Client: The target is bacterial holo-[acyl-carrier-protein] synthase: MVYGTGIDIVEIQRIAEVWQRRGQRFLDRVYTPYEQSRCLQGAPGVQLERLAAHFAAKEAVMKALGTGLRQGVRWRDIEIRHHPSGQPYVSLTGPTRELARSRGIGTIHVSLSHGRMYAVASAIALLDPEAAAGDAR

The starting minibinder is: MSASAERDLFLLDALGIPDKEFAKIFREYAKKYGFSREELEELADYFSDKPEVQKAIKELLNQ

Predicted structure:
């Protein structure tokens, strides 16, 4: 059962401009240490693509949680991690994890992509099978 | 459409609009979305170079 979905698109150049203006403060506000270590590898252009894609993914997850805009959801509570295969997955922490649990949300799936100018991400939040089955009974 | 007020604020900040105009938008977002005390303190650090935003946050924190 799908609890909610979200999608976000962001210009890579706009992420470059935010990073240029705020530097480490932007990175620390939005990205976890794990995400920074992963995104900041390679050439500057690849770094920007990854930062923009992860930015879009976090926003897509926030939309999929369907919170009505503000209920203590923080950027760094939504960590986009990667399996050894490179497949992204969502790890929630802190108040955001507790919010998701209180709503009966189980797994959140994400997909990230980018072209030359834009990064896009989608998220699908699934109901915990126990929560969905319980209501249906 | 954006679920996160901070997404809009970060992107607007990068456009370099005047501090007073940005602070007006910041106040509107704070009223609409309801930033927590912890979020306001973090945003005060993030926007430390914007005097009108600092003023707005101080007022919100005193409520």
């Amino acid at each position: 059962m799908v609890y909610g979905t979200g999608i976000d698109i962001v210009e890579i150049q706009r992420i470059a401009e935010v990073w240029q203006r705020r530097g480490q403060r932007f990175l620390d506000r939005v990205y976890t240490p794990y995400e920074q270590s992963r995104c900041l590898q390679g050439a500057p252009g690849v770094q920007l693509e990854r930062l923009a894609a992860h930015f879009a993914a976090k926003e897509a997850v926030m939309k999929a949680l369907g919170t009505g805009l503000r209920q203590g959801v923080r950027w760094r509570d939504i960590e986009i991690r990667h399996h050894p295969s490179g497949q992204p997955y969502v790890s929630l922490t802190g108040p955001t994890r507790e919010l998701a649990r209180s709503r009966g949300i189980g797994t959140i799936h994400v997909s990230l992509s980018h072209g030359r100018m834009y990064a896009v991400a989608s998220a699908i939040a699934l109901l915990d099978p126990e929560a969905a089955a319980g209501d249906a009974r | 459409m954006s679920a996160s007020a901070e997404r809009d604020l970060f992107l607007l900040d990068a456009l370099g609009i005047p501090d007073k105009e940005f602070a007006k938008i910041f106040r509107e977002y704070a009223k609409k979305y309801g930033f927590s005390r912890e979020e306001l303190e973090e945003l005060a650090d993030y926007f430390s170079d914007k005097p009108e935003v600092q003023k707005a946050i101080k007022e919100l924190l005193n409520q």

Consultant: The structures and outcomes discussed here are all computed predictions about the interface, not measurements.

Client: Binder Phe10 rests against target Arg29, Val30 and Trp75, while binder Phe47 grazes target Arg22. Should I worry that Phe10Met with Phe47Val might wreck binding?

Consultant: Yes, predicted binding worsens greatly. No reliable bound arrangement emerges, and neither replacement can be blamed alone.

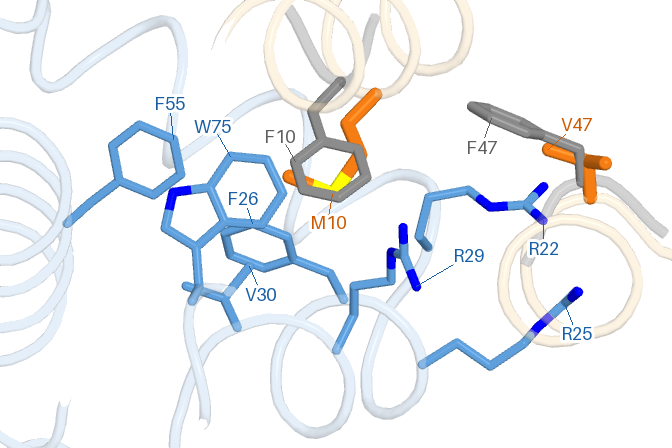
Phe10Met and Phe47Val near target Arg22, Arg29 and Trp75, with old side chains gray, new ones orange and target residues blue. Each close-up shows one of several predicted models, with close polar atoms joined by dashes; the text counts only contacts that most of the models share.

Client: Binder Asp13 forms salt bridges with target Arg21 and Arg22. Is Asp13Trp an upgrade?

Consultant: No, a large predicted downgrade, with the binder's placement uncertain. A bulky, neutral ring probably cannot make up for those charge pairs.

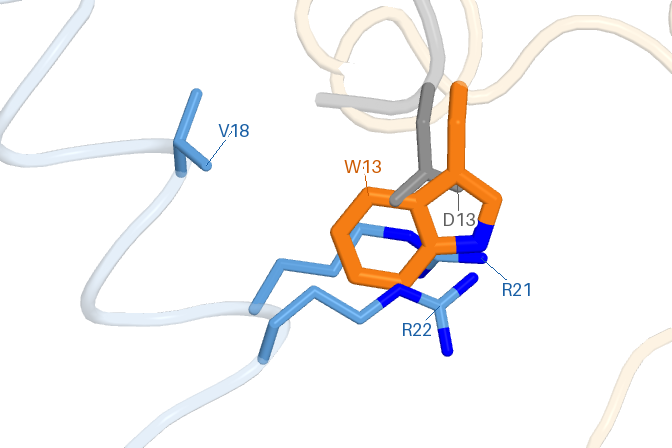
Asp13Trp overlaid on the reference pose, near target Arg21 and Arg22.

Client: Binder Ser4 touches target Trp75 and makes a backbone hydrogen bond to target Glu59. Does Ser4Glu weaken or strengthen binding?

Consultant: It weakens predicted binding and leaves no dependable pose. The longer, acidic side chain may be repelled by target Glu59.

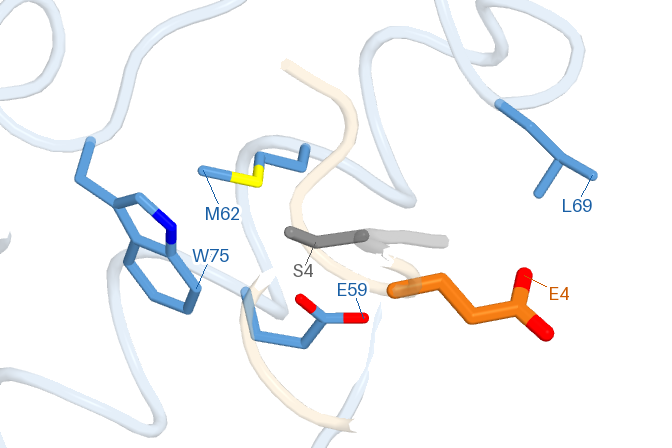
Ser4Glu overlaid on the reference pose, near target Glu59 and Trp75.

Client: Binder Glu42 pairs with target Arg29 and Arg74, and binder Asp45 makes a backbone hydrogen bond to target Arg25. Is the variant with Glu42Gln and Asp45Thr predicted to strengthen or weaken binding?

Consultant: To weaken it, with no convincing complex. Removing two negative charges beside arginines is a plausible cause, though their shares are unknown.

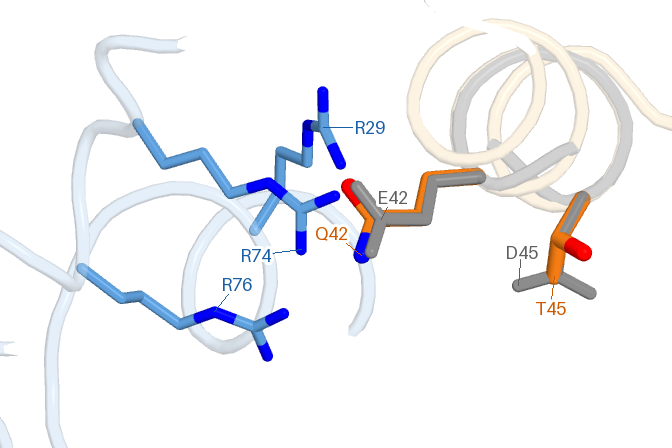
Glu42Gln and Asp45Thr overlaid on the reference pose, near target Arg29 and Arg74.

Client: Binder Arg7 pairs with target Asp8, bonds to the target's Ile9 backbone and lies against its Phe55, Glu59 and Trp75. What does Arg7Leu do together with Phe10Lys, which replaces the ring beside target Arg29 and Val30?

Consultant: Predicted binding becomes weaker, and the docking uncertain. Leucine cannot make arginine's polar contacts, and lysine brings positive charge near target Arg29; either could matter.

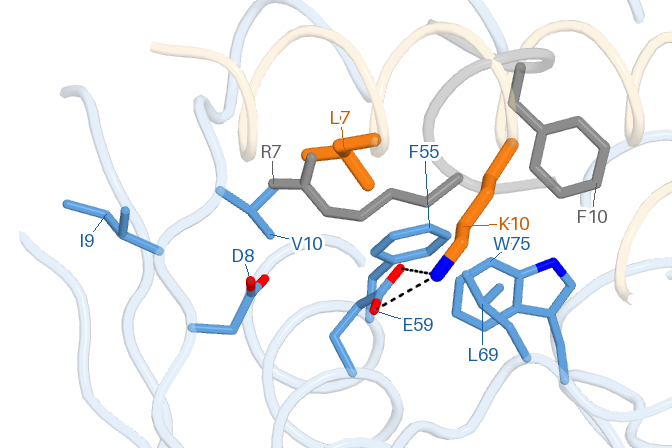
Arg7Leu and Phe10Lys near target Asp8, Phe55 and Trp75.

Client: Does the binder do better with Glu42Asn alone, replacing the partner of target Arg29 and Arg74?

Consultant: No, it is predicted to bind worse, without a clear pose. Shorter, neutral asparagine cannot form those salt bridges, which suggests they matter.

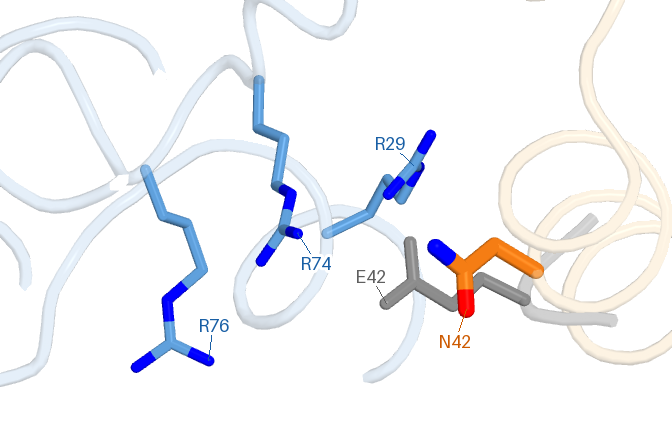
Glu42Asn near target Arg29 and Arg74.

Client: Arg7Glu reverses the charge facing target Asp8 and Glu59. Should I fear for binding?

Consultant: Yes, it is predicted to worsen sharply, and no trustworthy placement remains. Repulsion among the acids is the likely reason.

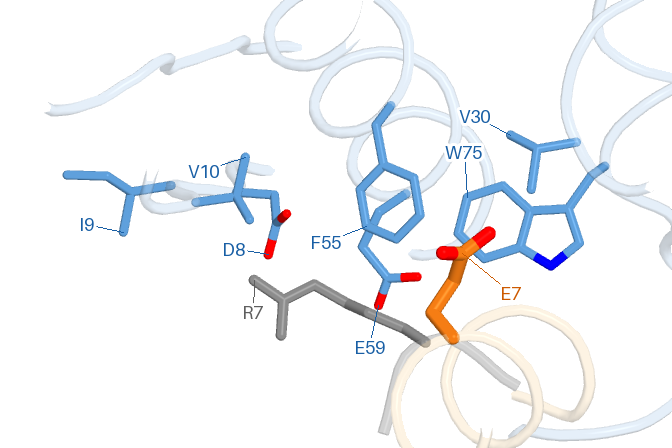
Arg7Glu overlaid on the reference pose, near target Asp8 and Glu59.

Client: Is Asp13Gln an upgrade for the binder's contact with target Arg21 and Arg22?

Consultant: No, a major predicted downgrade, with the pose unresolved. Since both glutamine and tryptophan fail, lost charge explains this better than bulk.

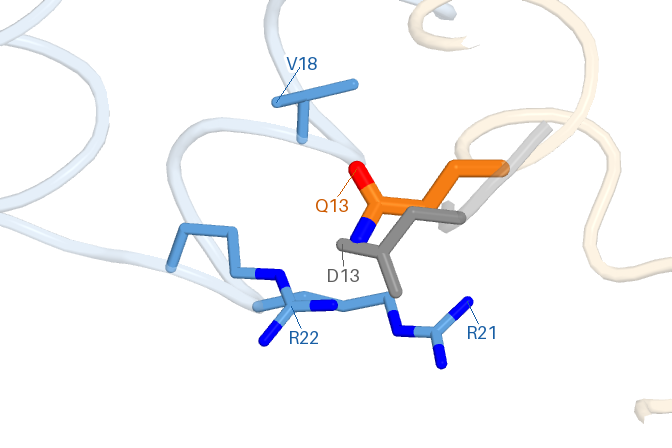
Asp13Gln near target Val18, Arg21 and Arg22.

Client: Binder Asp49, in a loop, forms a salt bridge with target Arg22. Does Asp49Tyr weaken or strengthen binding?

Consultant: It greatly weakens modelled binding, leaving no reliable complex. This arginine patch seems to favor an acid here too.

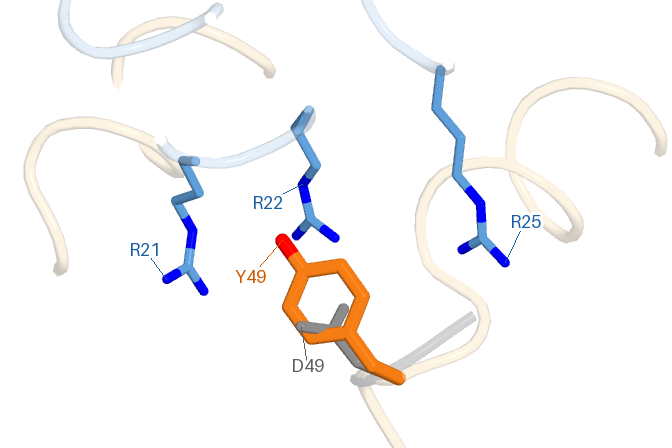
Asp49Tyr overlaid on the reference pose, near target Arg21, Arg22 and Arg25.

Client: Glu39, in the binder's third helix, only brushes target Gly72, Val73 and Arg74. Is the Glu39Ile variant predicted to strengthen or weaken binding?

Consultant: To strengthen it greatly, so it becomes the reference. Isoleucine just grazes target Arg29 and Arg74. Binder Phe10 gains contact with target Val18, while binder Asp13 loses a backbone hydrogen bond to target Arg21. The binder may seat differently, but these contacts hardly explain so large a gain.

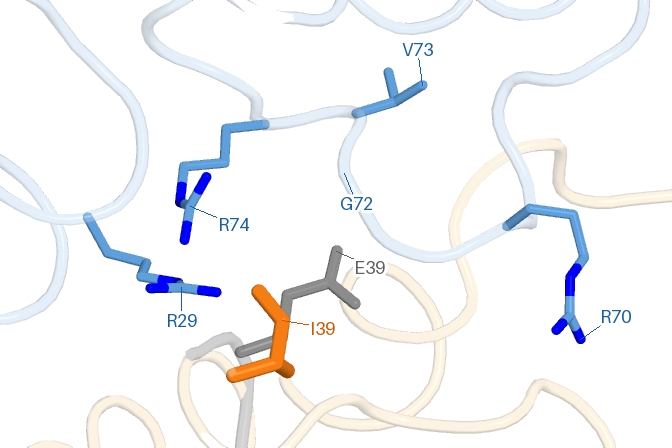
Glu39Ile near target Arg29, Val73 and Arg74.

Client: Binder Phe10 now touches target Val18, Phe26, Arg29, Val30, Phe55 and Trp75, and binder Lys50 sits near the like charges of target Arg21 and Arg22. What consequence does Phe10Met with Lys50Arg have?

Consultant: Predicted binding becomes stronger, and both join the reference. Methionine touches only target Phe26, Arg29 and Val30, the new arginine still faces like charges, and binder Phe47 loses its packing against target Arg22. Flexible methionine might fit more comfortably, but the contacts give no clear explanation, and neither replacement earns sole credit.

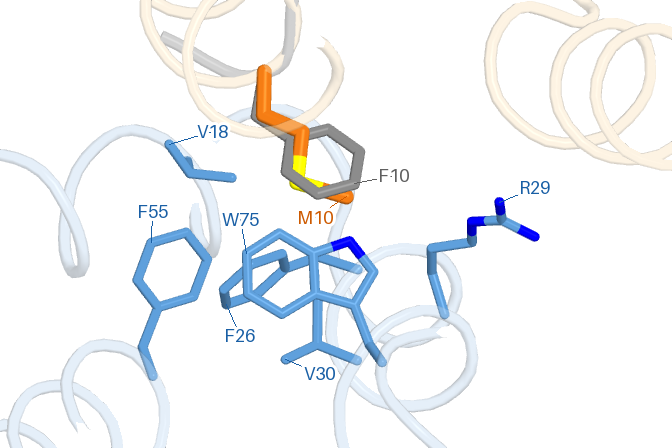
Phe10Met near target Phe26, Arg29 and Val30.

Client: Binder Leu43 scarcely reaches target Arg29. Is binding better with Leu43Ala?

Consultant: No, it is predicted to be far worse. The binder adopts another pose, with alanine skimming target Leu69. Leucine may support the binder's own helix packing.

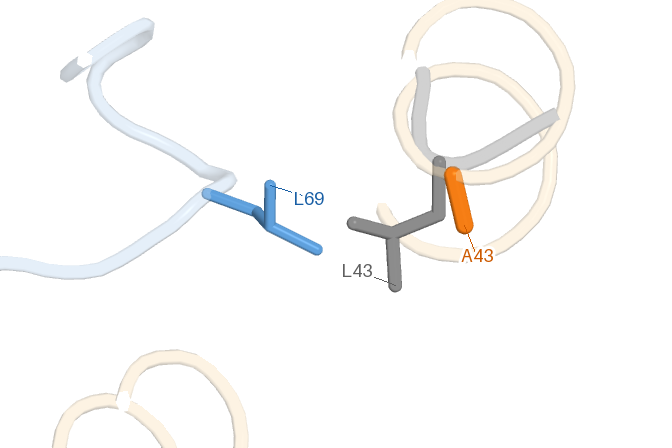
Leu43Ala near target Leu69, with the reference binder overlaid on the new pose.

Client: Binder Glu6 pairs with target Arg29, touches target Leu69 and hydrogen-bonds to target Trp75; binder Asp49 pairs with target Arg22. Should I worry about Glu6Tyr with Asp49Gln?

Consultant: Yes, predicted binding falls steeply, with no credible pose. Losing two salt bridges probably hurts, though their effects cannot be separated.

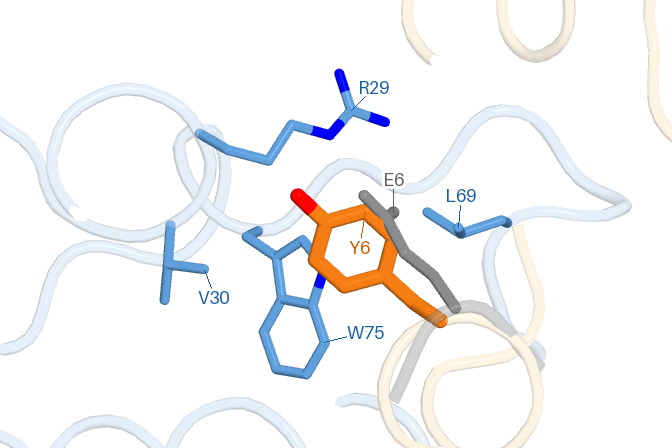
Glu6Tyr overlaid on the reference pose, near target Arg29, Leu69 and Trp75.

Client: Binder Tyr46 nestles against target Arg22, Arg25, Phe26 and Arg29. Is Tyr46Ile an upgrade?

Consultant: No, a large predicted downgrade. Isoleucine retains only target Arg29, and among other shifts, binder Met10 trades that arginine for target Phe55. A broad aromatic ring probably spans this patch as a short, branched side chain cannot.

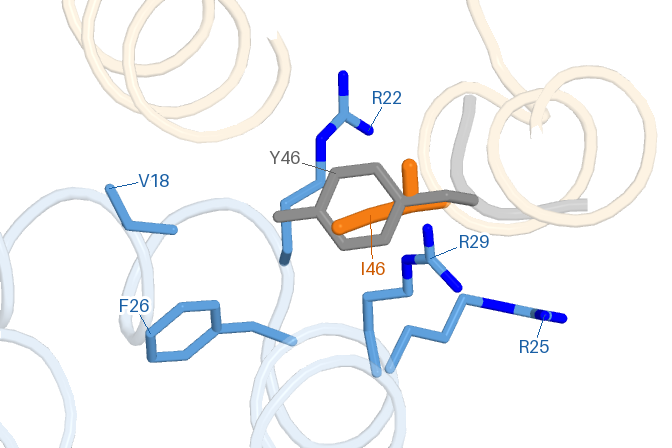
Tyr46Ile near target Arg22, Arg25, Phe26 and Arg29.

Client: Binder Ser4 still has its backbone hydrogen bond to target Glu59. Does Ser4Ala weaken or strengthen binding?

Consultant: It severely weakens predicted binding, and the placement becomes doubtful. With both alanine and glutamate failing, repulsion cannot be the whole story; serine's hydroxyl may help organize the start of the first helix.

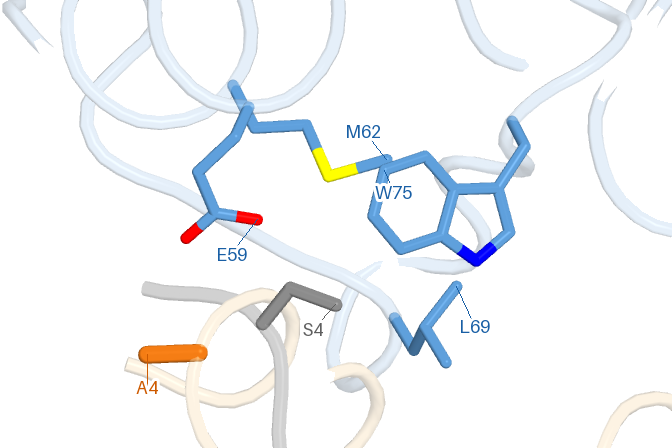
Ser4Ala overlaid on the reference pose, near target Glu59 and Trp75.

Client: Binder Met10 touches target Phe26, Arg29 and Val30, and binder Glu42 bridges target Arg29 and Arg74. Is the variant with Met10Phe and Glu42Asn predicted to strengthen or weaken binding?

Consultant: To weaken it greatly. Phenylalanine meets target Arg29, Val30, Phe55 and Trp75, while asparagine touches target Arg29 with both salt bridges gone. Glu42Asn also hurts alone, so it probably contributes.

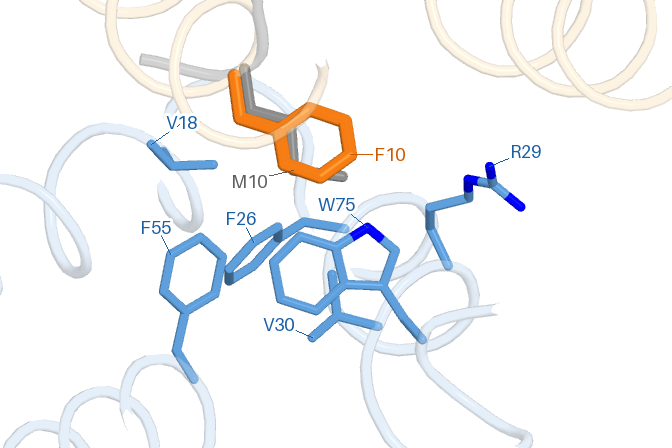
Met10Phe near target Arg29, Val30, Phe55 and Trp75.

Client: Binder Arg7 still engages target Asp8, Ile9, Phe55, Glu59 and Trp75. What consequence does Arg7His have?

Consultant: Computed binding becomes much weaker. Histidine keeps only target Phe55. Like leucine and glutamate, it presumably lacks the reach and steady positive charge this site favors.

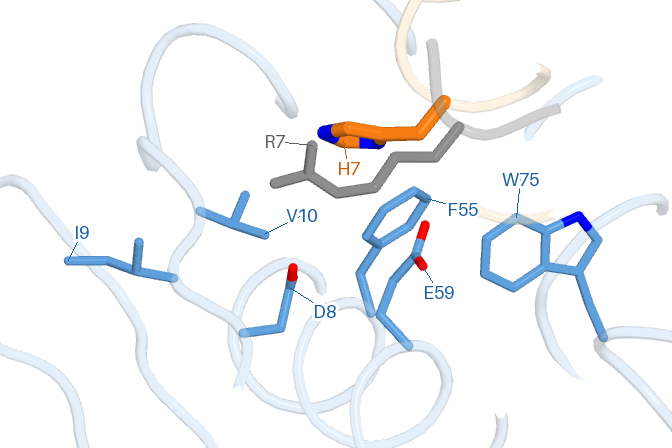
Arg7His near target Asp8, Phe55 and Glu59.

Client: Binder Leu11 leans on target Arg14 and makes a backbone hydrogen bond to it. Is binding better with Leu11Tyr?

Consultant: Yes, predicted binding is better, and this becomes the reference. Tyrosine lacks that bond but touches both target Arg14 and Val18. Binder Met10 also reaches target Val18, and binder Asp13 and Ala14 settle against target Arg21. The larger ring seems to extend packing along this target helix.

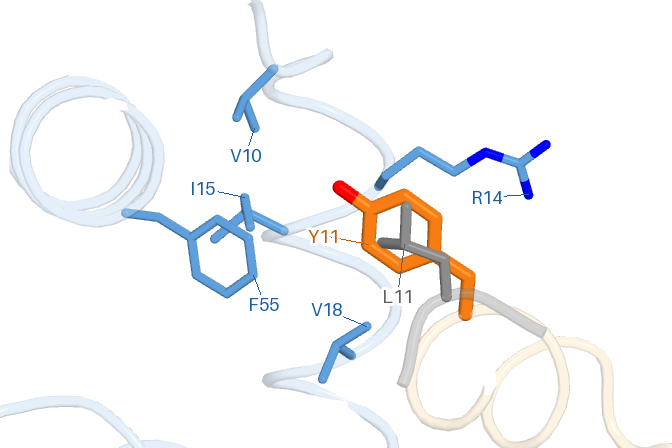
Leu11Tyr near target Arg14, Ile15 and Val18.

Client: The binder's last residue, Gln63, has no consistent target contact. Should I worry about Gln63Glu?

Consultant: No, predicted binding stays about the same, and the reference is unchanged. Glutamate makes no lasting contact either, probably because it lies away from the interface. Binder Ser4 loses a hydrogen bond to target Glu59 without evident cost.

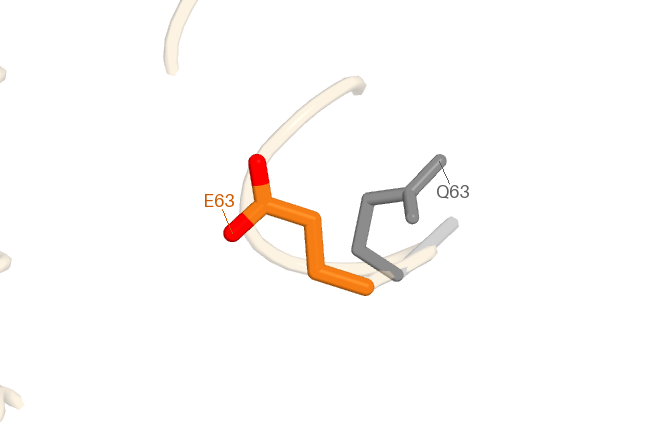
Gln63Glu, with no target residue close enough to draw.

Client: Which design comes out best overall?

Consultant: The one carrying Phe10Met, Leu11Tyr, Glu39Ile and Lys50Arg, with a confidently modelled interface and far better predicted binding than the start: MSASAERDLMYLDALGIPDKEFAKIFREYAKKYGFSREILEELADYFSDRPEVQKAIKELLNQ

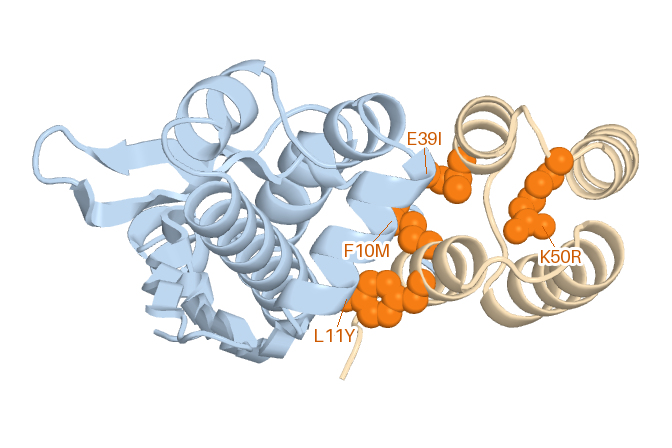
The final complex, with the target pale blue, the binder pale orange and the changed side chains as orange spheres.

Client: What does this target want from a binder?

Consultant: The predictions favor matched charges around a packed center. Binder Asp13 and Asp49 meet target Arg21 and Arg22, binder Glu42 meets target Arg29 and Arg74, and binder Glu6 probably helps at target Arg29. Binder position 7 suits a long, positive arginine reaching target Asp8 and Glu59.

For packing, they favor tyrosines at binder positions 11 and 46, with methionine at 10 supported only alongside Arg50. They also favor binder Ser4, Ile39 and Leu43, although the last two hardly touch the target. They argue against neutralizing the paired acids, replacing binder Arg7 or Ser4, and shrinking binder Tyr46 or Leu43.